# Redesigning an antibody against a Pseudonocardia DUF2283 protein

The target is a DUF2283 domain-containing protein from an unclassified Pseudonocardia, possibly just one domain of it: MSVTLELDTSGDVAYLRFERLSADDARRVRTALVEDRQGVMYGALDFENEGKGRMVGLEILNASKRLPGRWLSEGENGE

The starting antibody Fv, numbered sequentially along each chain (HC and LC mark its heavy and light chains; untagged residues are the target's): VH: QVQLLESGAVLARPGTSVKISCKASGFTLTSHDMHWVKQRPGQGLEWIGGNMPRLGVEMYDPKFQGRVTITADTSTSTVFMELSSLRSEDTAVYYCARQENYNFDYWGQGTLVTVSS VL: DIQMTQSPSSLSASVGDRVTITCKASQDILKVLSWYQQKPEKAPKSLIYYANKLADGVPSRFSGSGSGTDYTLTISSLQPEDFATYYCLQAGNAIHTFGGGTKVEIK

Computed backbone of the complex, before any changes:
């Protein structure tokens, strides 16, 4: 089992997925915005709306600025 | 630049099925959730469902569950919606929309489906 | 599933008026709400996303606010080109829901 990272270079957005869901489980997913105190948007967290609130995935805005350079072009393979 | 081009208008008989398409250009289809929205003449917008690669699922409003199938063909960069068992209240314009930042930022031009008895 | 109640269903206002439109969700949607403008026989156009972020190219007279279950679209000084129908959309869960719409007529 692995974490996957998908990059959209045209929109400069990345999505980090922790697990795939069935349609039934996806109906329970909620989304929370990730902002600083000034309202600057960093991304959004998708989480399961039951029990422990487990993280499903994370949308990362401005991926080229916010991810380590080794994740974007070369270096380490992260899954 | 992002464009969504929908297939042409359809005239259908009750009880049959229709499959309409939305060809995407200017972005990678698998990086975005893609949605279908219904609008009956003179009425409001109604969310039908979406192809959601970020969650790895297709989701549907319960009103349409069982009659609608949304699929994507990444090789042609096209999203489809098939609606079965057509009836008169399915006469509507059907829009496809791209989602980014949980916002429908680009929309197709709309496909008119007319169901005549 | 989340219900959205949008009000009013229609309103008439004069050029220069301040117009407010509200959407109420049946449960907390964590500001994952967007607003759209639609003119007759046209596809909708994005105005506001994340409750209060202005979409590109949208005039600054449009603004959004709210949190939890209560959200508002405001047009600070209504212009003739703002004659349209407005819709909110919640995307706080995988099943998305539009509000019923508000038709704004310029008198």
């Amino acid at each position: 089992m692995s974490v996957t990272l998908e990059l959209d270079t045209s929109g400069d957005v990345a999505y980090l997925r922790f697990e795939r869901l069935s349609a039934d489980d996806a109906r329970r997913v909620r989304t929370a915005l990730v902002e600083d105190r000034q309202g600057v948007m960093y991304g959004a967290l998708d989480f399961e709306n039951e029990g422990k609130g487990r993280m499903v995935g994370l949308e990362i805005l401005n991926a080229s600025k916010r991810l380590p350079g080794r994740w974007l072009s070369e270096g380490e393979n992260g899954e | 630049q992002v464009q969504l081009l929908e297939s042409g208008a359809v005239l259908a008989r009750p009880g049959t099925s229709v499959k309409i398409s939305c060809k995407a250009s200017g972005f990678t289809l698998t990086s975005h959730d893609m949605h279908w929205v219904k609008q009956r003449p003179g009425q409001g917008l109604e969310w039908i469902g979406g192809n959601m690669p970020r969650l790895g699922v297709e989701m549907y409003d319960p009103k349409f569950q069982g009659r609608v199938t949304i699929t994507a063909d990444t090789s042609t960069s096209t999203v489809f919606m098939e609606l079965s068992s057509l009836r008169s209240e399915d006469t509507a314009v059907y829009y496809c929309a791209r989602q980014e930042n949980y916002n429908f930022d680009y929309w197709g031009q709309g496909t008119l489906v007319t169901v005549s008895s | 599933d989340i219900q959205m109640t949008q009000s009013p269903s229609s309103l008439s206002a004069s050029v220069g008026d301040r117009v407010t439109i509200t959407c109420k969700a049946s449960q907390d949607i964590l500001k994952v709400l967007s607003w759209y403008q639609q003119k007759p026989e046209k596809a909708p156009k994005s105005l506001i996303y994340y409750a209060n972020k202005l979409a590109d190219g949208v005039p600054s007279r449009f603004s959004g606010s709210g949190s939890g279950t209560d959200y508002t679209l405001t047009i600070s000084s209504l212009q003739p080109e703002d004659f349209a129908t407005y819709y909110c959309l919640q995307a706080g869960n995988a099943i998305h829901t539009f509000g019923g719409g508000t038709k704004v007529e310029i008198k």

All structures and binding effects here are predictions, not measurements, and may be mistaken.

## Trial 1

HC G56E, LC G92N and LC A94V together raised predicted affinity over the starting design. HC Gly56 had only grazed the target, whereas glutamate formed salt bridges with Arg17 and Arg20. LC Asn92 kept the backbone pairing with Thr31 and added side-chain hydrogen bonds to Arg30 and the Thr31 backbone. LC Val94 rested on Val29, which alanine had hardly reached. Any of these additions could have helped, and the trio became the incumbent.

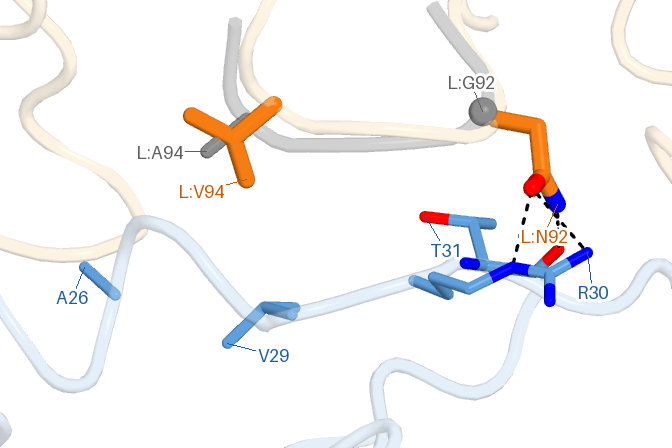
LC G92N and A94V near Val29, Arg30 and Thr31, with old side chains gray, new ones orange and target residues blue. Throughout, dashed lines are the polar contacts of just the one model drawn; some don't hold up in repeat predictions, and the text doesn't count them.

## Trial 2

With HC M52I, LC L30Y and LC N92S, the design ranked higher again. LC Tyr30 covered Ala32 and Phe47 as leucine had, plausibly offering a better aromatic match. LC Ser92 preserved asparagine's hydrogen bonds and added one from its backbone to Arg30. HC position 52 had no lasting contact either way. Elsewhere, LC Val94 paired with the Val29 backbone, HC Glu56 lost Arg17, and HC Tyr102 switched its hydrogen bond from Asp46 to Glu59. All three changes were kept.

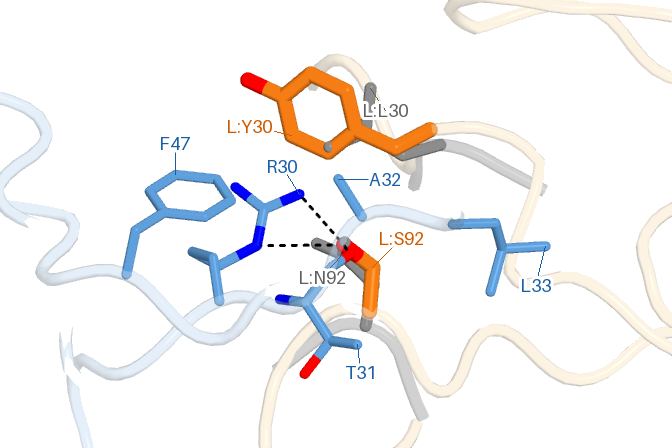
LC L30Y and N92S with Arg30, Thr31, Ala32 and Phe47.

## Trial 3

HC R54Y plus LC D28L was predicted to impair binding severely, and no reliable complex emerged. In the incumbent, HC Arg54 lay against Tyr15 and formed a salt bridge with Asp46, which neutral tyrosine cannot replace. LC Asp28 had bonded to Arg30 through its backbone, so the loss of arginine seems the likelier cause.

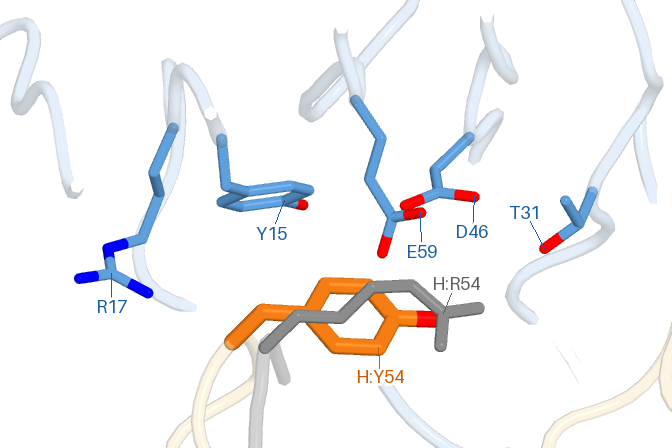
HC R54Y with Tyr15, Arg17, Asp46 and Glu59.

## Trial 4

Predicted affinity was lower for HC T28S, LC V94F and LC I95P. LC Val94 had fitted against Arg27 and Val29, but the larger phenylalanine only brushed them and lost the backbone pairing with Val29. The other two positions gave up marginal contacts, although proline may also have distorted the LC loop. HC Ser31 lost its hydrogen bonds to Asp8 and Ser10.

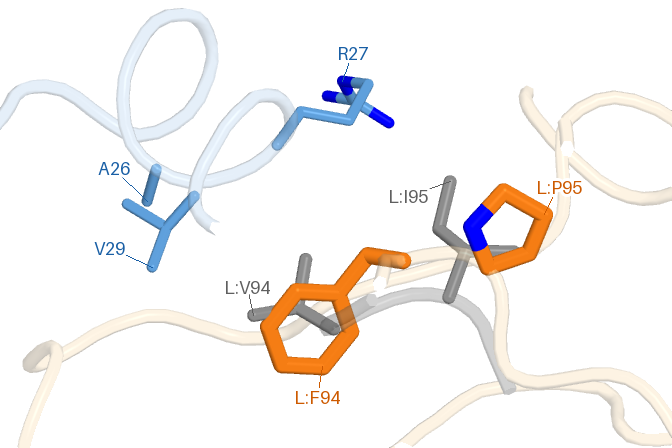
LC V94F and I95P beside Ala26, Arg27 and Val29.

## Trial 5

The combination of HC L29I, HC E58I and LC V94F ranked far lower. It could not be placed on the target with confidence. Neither HC position had been in steady contact, so any harm there was probably indirect, through loop shape. Phenylalanine again replaced the well-seated LC Val94.

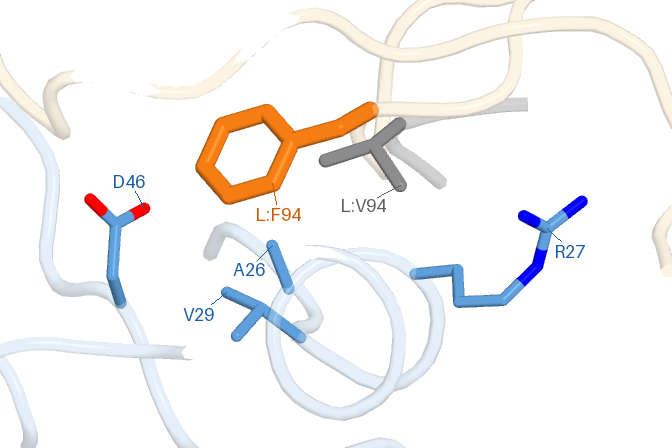
LC V94F with Ala26, Arg27 and Val29.

## Trial 6

LC D28F, V32T and V94A were expected to reduce affinity. LC Phe28 retained the backbone hydrogen bond to Arg30, and LC Thr32 still met Leu33, though with a more polar side chain. The clearest loss was at LC Ala94, which scarcely touched Arg27 and Val29 and no longer paired with the Val29 backbone. Alanine appears too small for this spot.

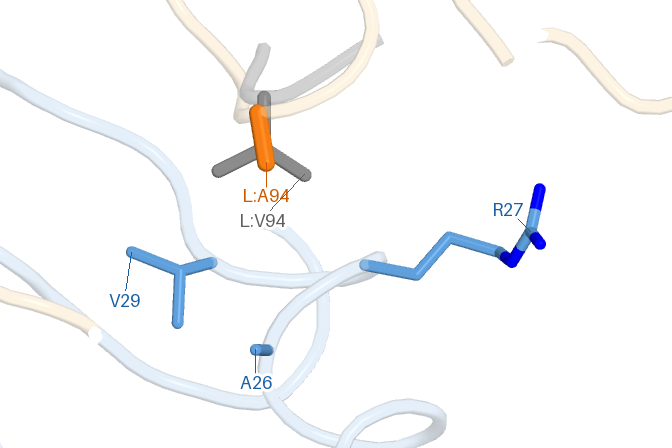
LC V94A next to Ala26, Arg27 and Val29.

## Trial 7

A variant carrying HC T28S, HC Y102F and LC V94F was predicted to bind more weakly. HC Phe102 still sat on Thr31 and Ala44 and also reached Leu33, but without a hydroxyl it could not bond to Glu59. LC Phe94 did pack against Ala26 and Val29 this time, yet the backbone pairing was again missing. HC position 28 stayed peripheral.

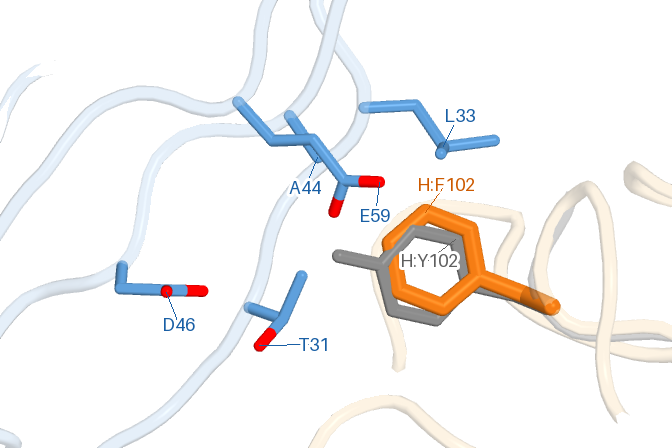
HC Y102F among Thr31, Leu33, Ala44 and Glu59.

## Trial 8

HC S31K, HC L55A and LC K31E sharply lowered predicted affinity, leaving no trustworthy binding mode. Each removed something useful in the incumbent: HC Ser31 bonded to Asp8 and Ser10, HC Leu55 covered Val29, and LC Lys31 paired with Glu35. Reversing that last charge would be expected to turn attraction into repulsion.

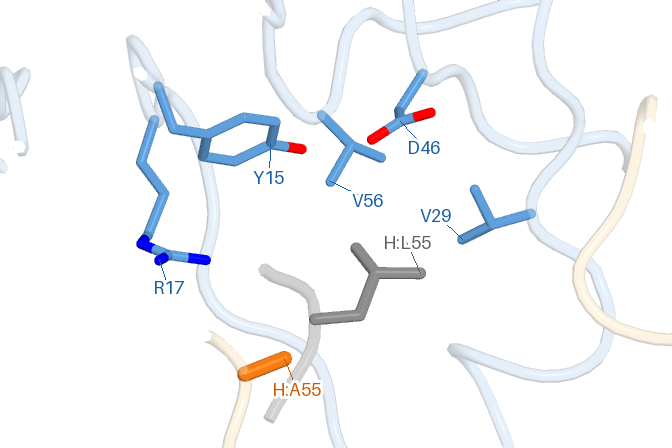
HC L55A, laid onto the incumbent's pose, with Tyr15, Val29 and Val56.

## Trial 9

HC L55I, LC I29A and LC K31F also ranked far below the incumbent, with no dependable structure to inspect. Phenylalanine cannot supply the salt bridge that LC Lys31 made with Glu35. Isoleucine's different branching may have spoiled the fit of HC position 55 on Val29, while LC Ile29, barely in contact, may have been supporting its loop.

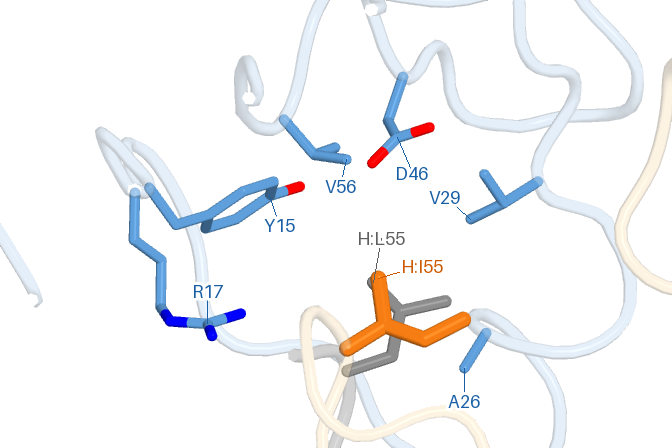
HC L55I with Tyr15, Val29 and Val56.

## Trial 10

Combining HC T28S, R54I and V57R was predicted to weaken binding greatly. The complex was too uncertain to interpret, but isoleucine necessarily forfeited the salt bridge between HC Arg54 and Asp46. A long, charged arginine also seems a poor substitute for HC Val57, which had rested on the small, nonpolar helix residues Ala23 and Ala26.

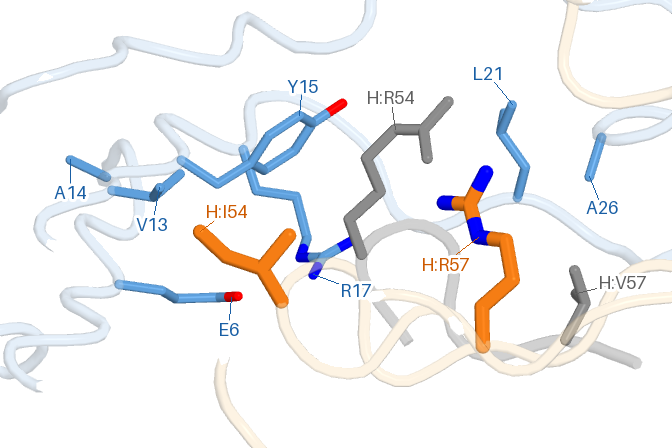
HC R54I and V57R near Tyr15, Arg17, Leu21 and Ala26.

## Trial 11

For HC R54Y, LC K53N and LC S92T, predicted affinity was much lower. No convincing arrangement was found, as with both earlier replacements of HC Arg54. In addition, the shorter LC Asn53 might not reach the Gly39 backbone as lysine had, and threonine's methyl could crowd the hydrogen bonds between LC position 92, Arg30 and Thr31.

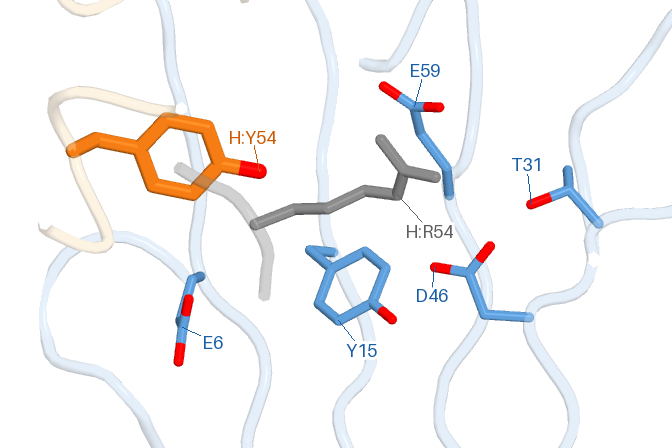
HC R54Y, laid onto the incumbent's pose, with Tyr15, Asp46 and Glu59.

## Trial 12

LC A91G, S92N and N93S ranked lower. LC Asn92 held on to Thr31 but lost serine's hydrogen bonds to Arg30, although LC Ser93 picked one up. Glycine removed a faint Thr31 contact and may have loosened the loop. HC Tyr102 also let go of Glu59. Asparagine at LC position 92 had been part of the gain in trial 1, so its value may depend on its neighbors.

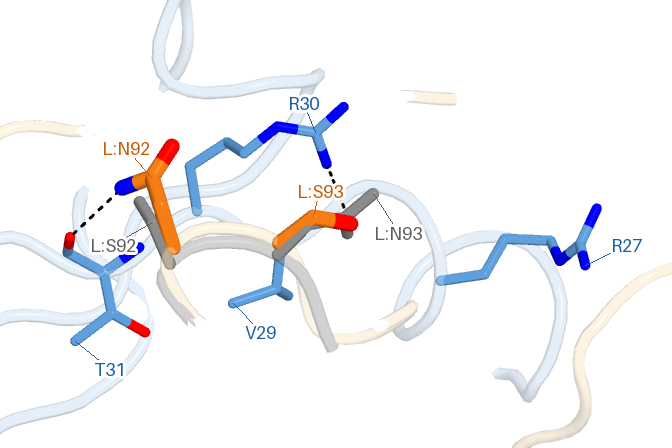
LC S92N and N93S with Val29, Arg30 and Thr31.

## Trial 13

HC N101H with LC Y50M was predicted to improve binding. The histidine ring packed against Leu61, which asparagine had only skimmed. LC Met50 met the same Leu33 and Met41 as tyrosine, and its flexible chain may fit that greasy patch better. HC Arg54 also gained a salt bridge with Glu59. The pair became the new incumbent.

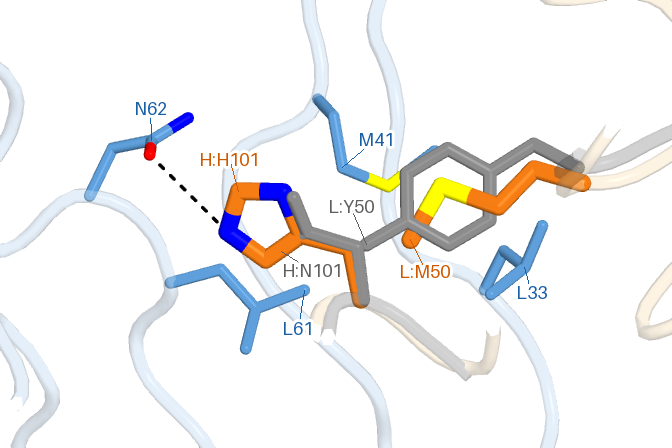
LC Y50M and HC N101H with Leu33, Met41 and Leu61.

## Trial 14

HC Y102F, LC M50Y and LC V94F were expected to reduce affinity substantially. Glu59 lost both its hydrogen bond from HC Tyr102 and its salt bridge with HC Arg54. LC Phe94 touched Val29 but gave up the backbone pairing and the Arg27 contact, and nearby HC Leu55 came away from Val29. LC position 50 kept its partners.

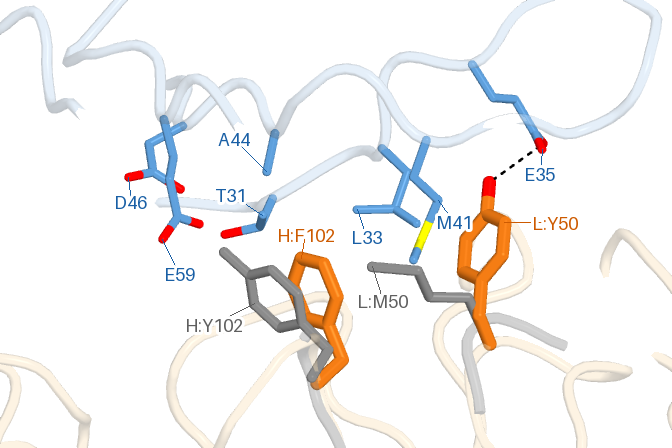
HC Y102F and LC M50Y with Thr31, Leu33, Met41 and Glu59.

## Trial 15

HC Y102F and LC M50Y alone ranked lower than the incumbent, though less drastically. Glu59 again lost both partners, while LC Tyr50 still lay on Leu33 and Met41. The missing hydroxyl is a plausible cause, but the two changes were not separated. Since trial 14 differed only by LC V94F, that change appears to carry a cost of its own.

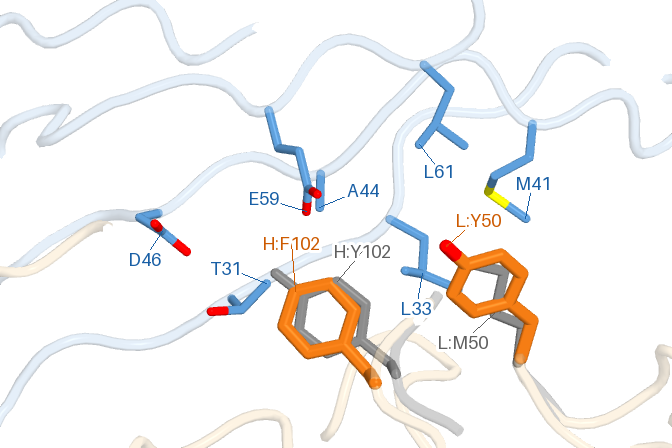
HC Y102F and LC M50Y with Leu33, Met41, Ala44 and Glu59.

## Trial 16

With HC E56G, LC V94F and LC I95R, the antibody was predicted to bind far more weakly, and its placement was unreliable. Glycine removed the salt bridge from HC Glu56 to Arg20, and phenylalanine replaced the valine that paired with Val29. LC Arg95 would also bring a positive charge close to Arg27.

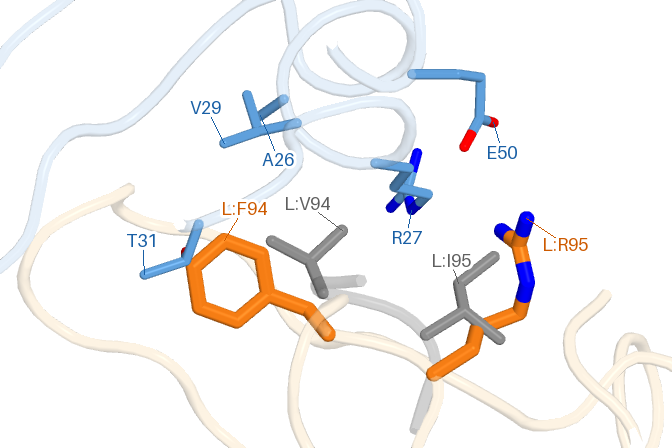
LC V94F and I95R near Ala26, Arg27 and Val29.

## Trial 17

LC D28S, Y30K and N93Q produced a large drop in predicted affinity. LC Lys30 abandoned the nonpolar Ala32 and Phe47 patch that both leucine and tyrosine had covered, and neighboring LC Lys31 lost Glu35. These losses probably outweighed a new hydrogen bond from LC Gln93 to Glu50. LC Ser28 kept the backbone bond to Arg30.

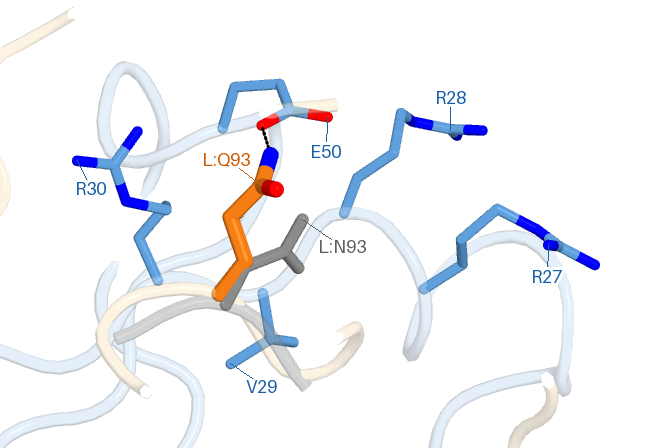
LC N93Q with Arg27, Arg30 and Glu50.

## What the predictions favor

The best design came from trial 13. It carried HC M52I, G56E and N101H with LC L30Y, Y50M, G92S and A94V, and ranked far above the start, with moderate confidence in its modelled interface.

Its sequence: VH: QVQLLESGAVLARPGTSVKISCKASGFTLTSHDMHWVKQRPGQGLEWIGGNIPRLEVEMYDPKFQGRVTITADTSTSTVFMELSSLRSEDTAVYYCARQEHYNFDYWGQGTLVTVSS VL: DIQMTQSPSSLSASVGDRVTITCKASQDIYKVLSWYQQKPEKAPKSLIYMANKLADGVPSRFSGSGSGTDYTLTISSLQPEDFATYYCLQASNVIHTFGGGTKVEIK

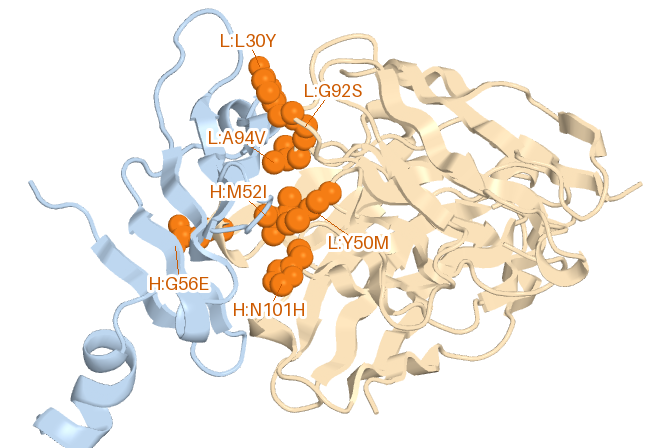
The whole final complex, with the target pale blue, the antibody pale orange and side chains that differ from the start as orange spheres.

Because changes came in groups, most single-position preferences are inferences. The predictions favor gripping the target strand from Val29 to Thr31 with modest side chains: serine at LC 92 for hydrogen bonds and valine at LC 94 for packing and backbone pairing.

They also favor matched polar partners, with HC Arg54 facing Asp46 and Glu59, HC Glu56 facing Arg20 and LC Lys31 facing Glu35. The hydroxyl of HC Tyr102 serves Glu59, and that of HC Ser31 serves Asp8 and Ser10. Nonpolar patches want cover, from LC Tyr30 on Ala32 and Phe47, LC Met50 on Leu33 and Met41, HC His101 on Leu61, HC Leu55 on Val29 and HC Val57 on Ala23 and Ala26.

The predictions argue against phenylalanine or alanine at LC 94, removing the HC Tyr102 hydroxyl, neutralizing or reversing the paired charges, and putting charged side chains on the nonpolar patches.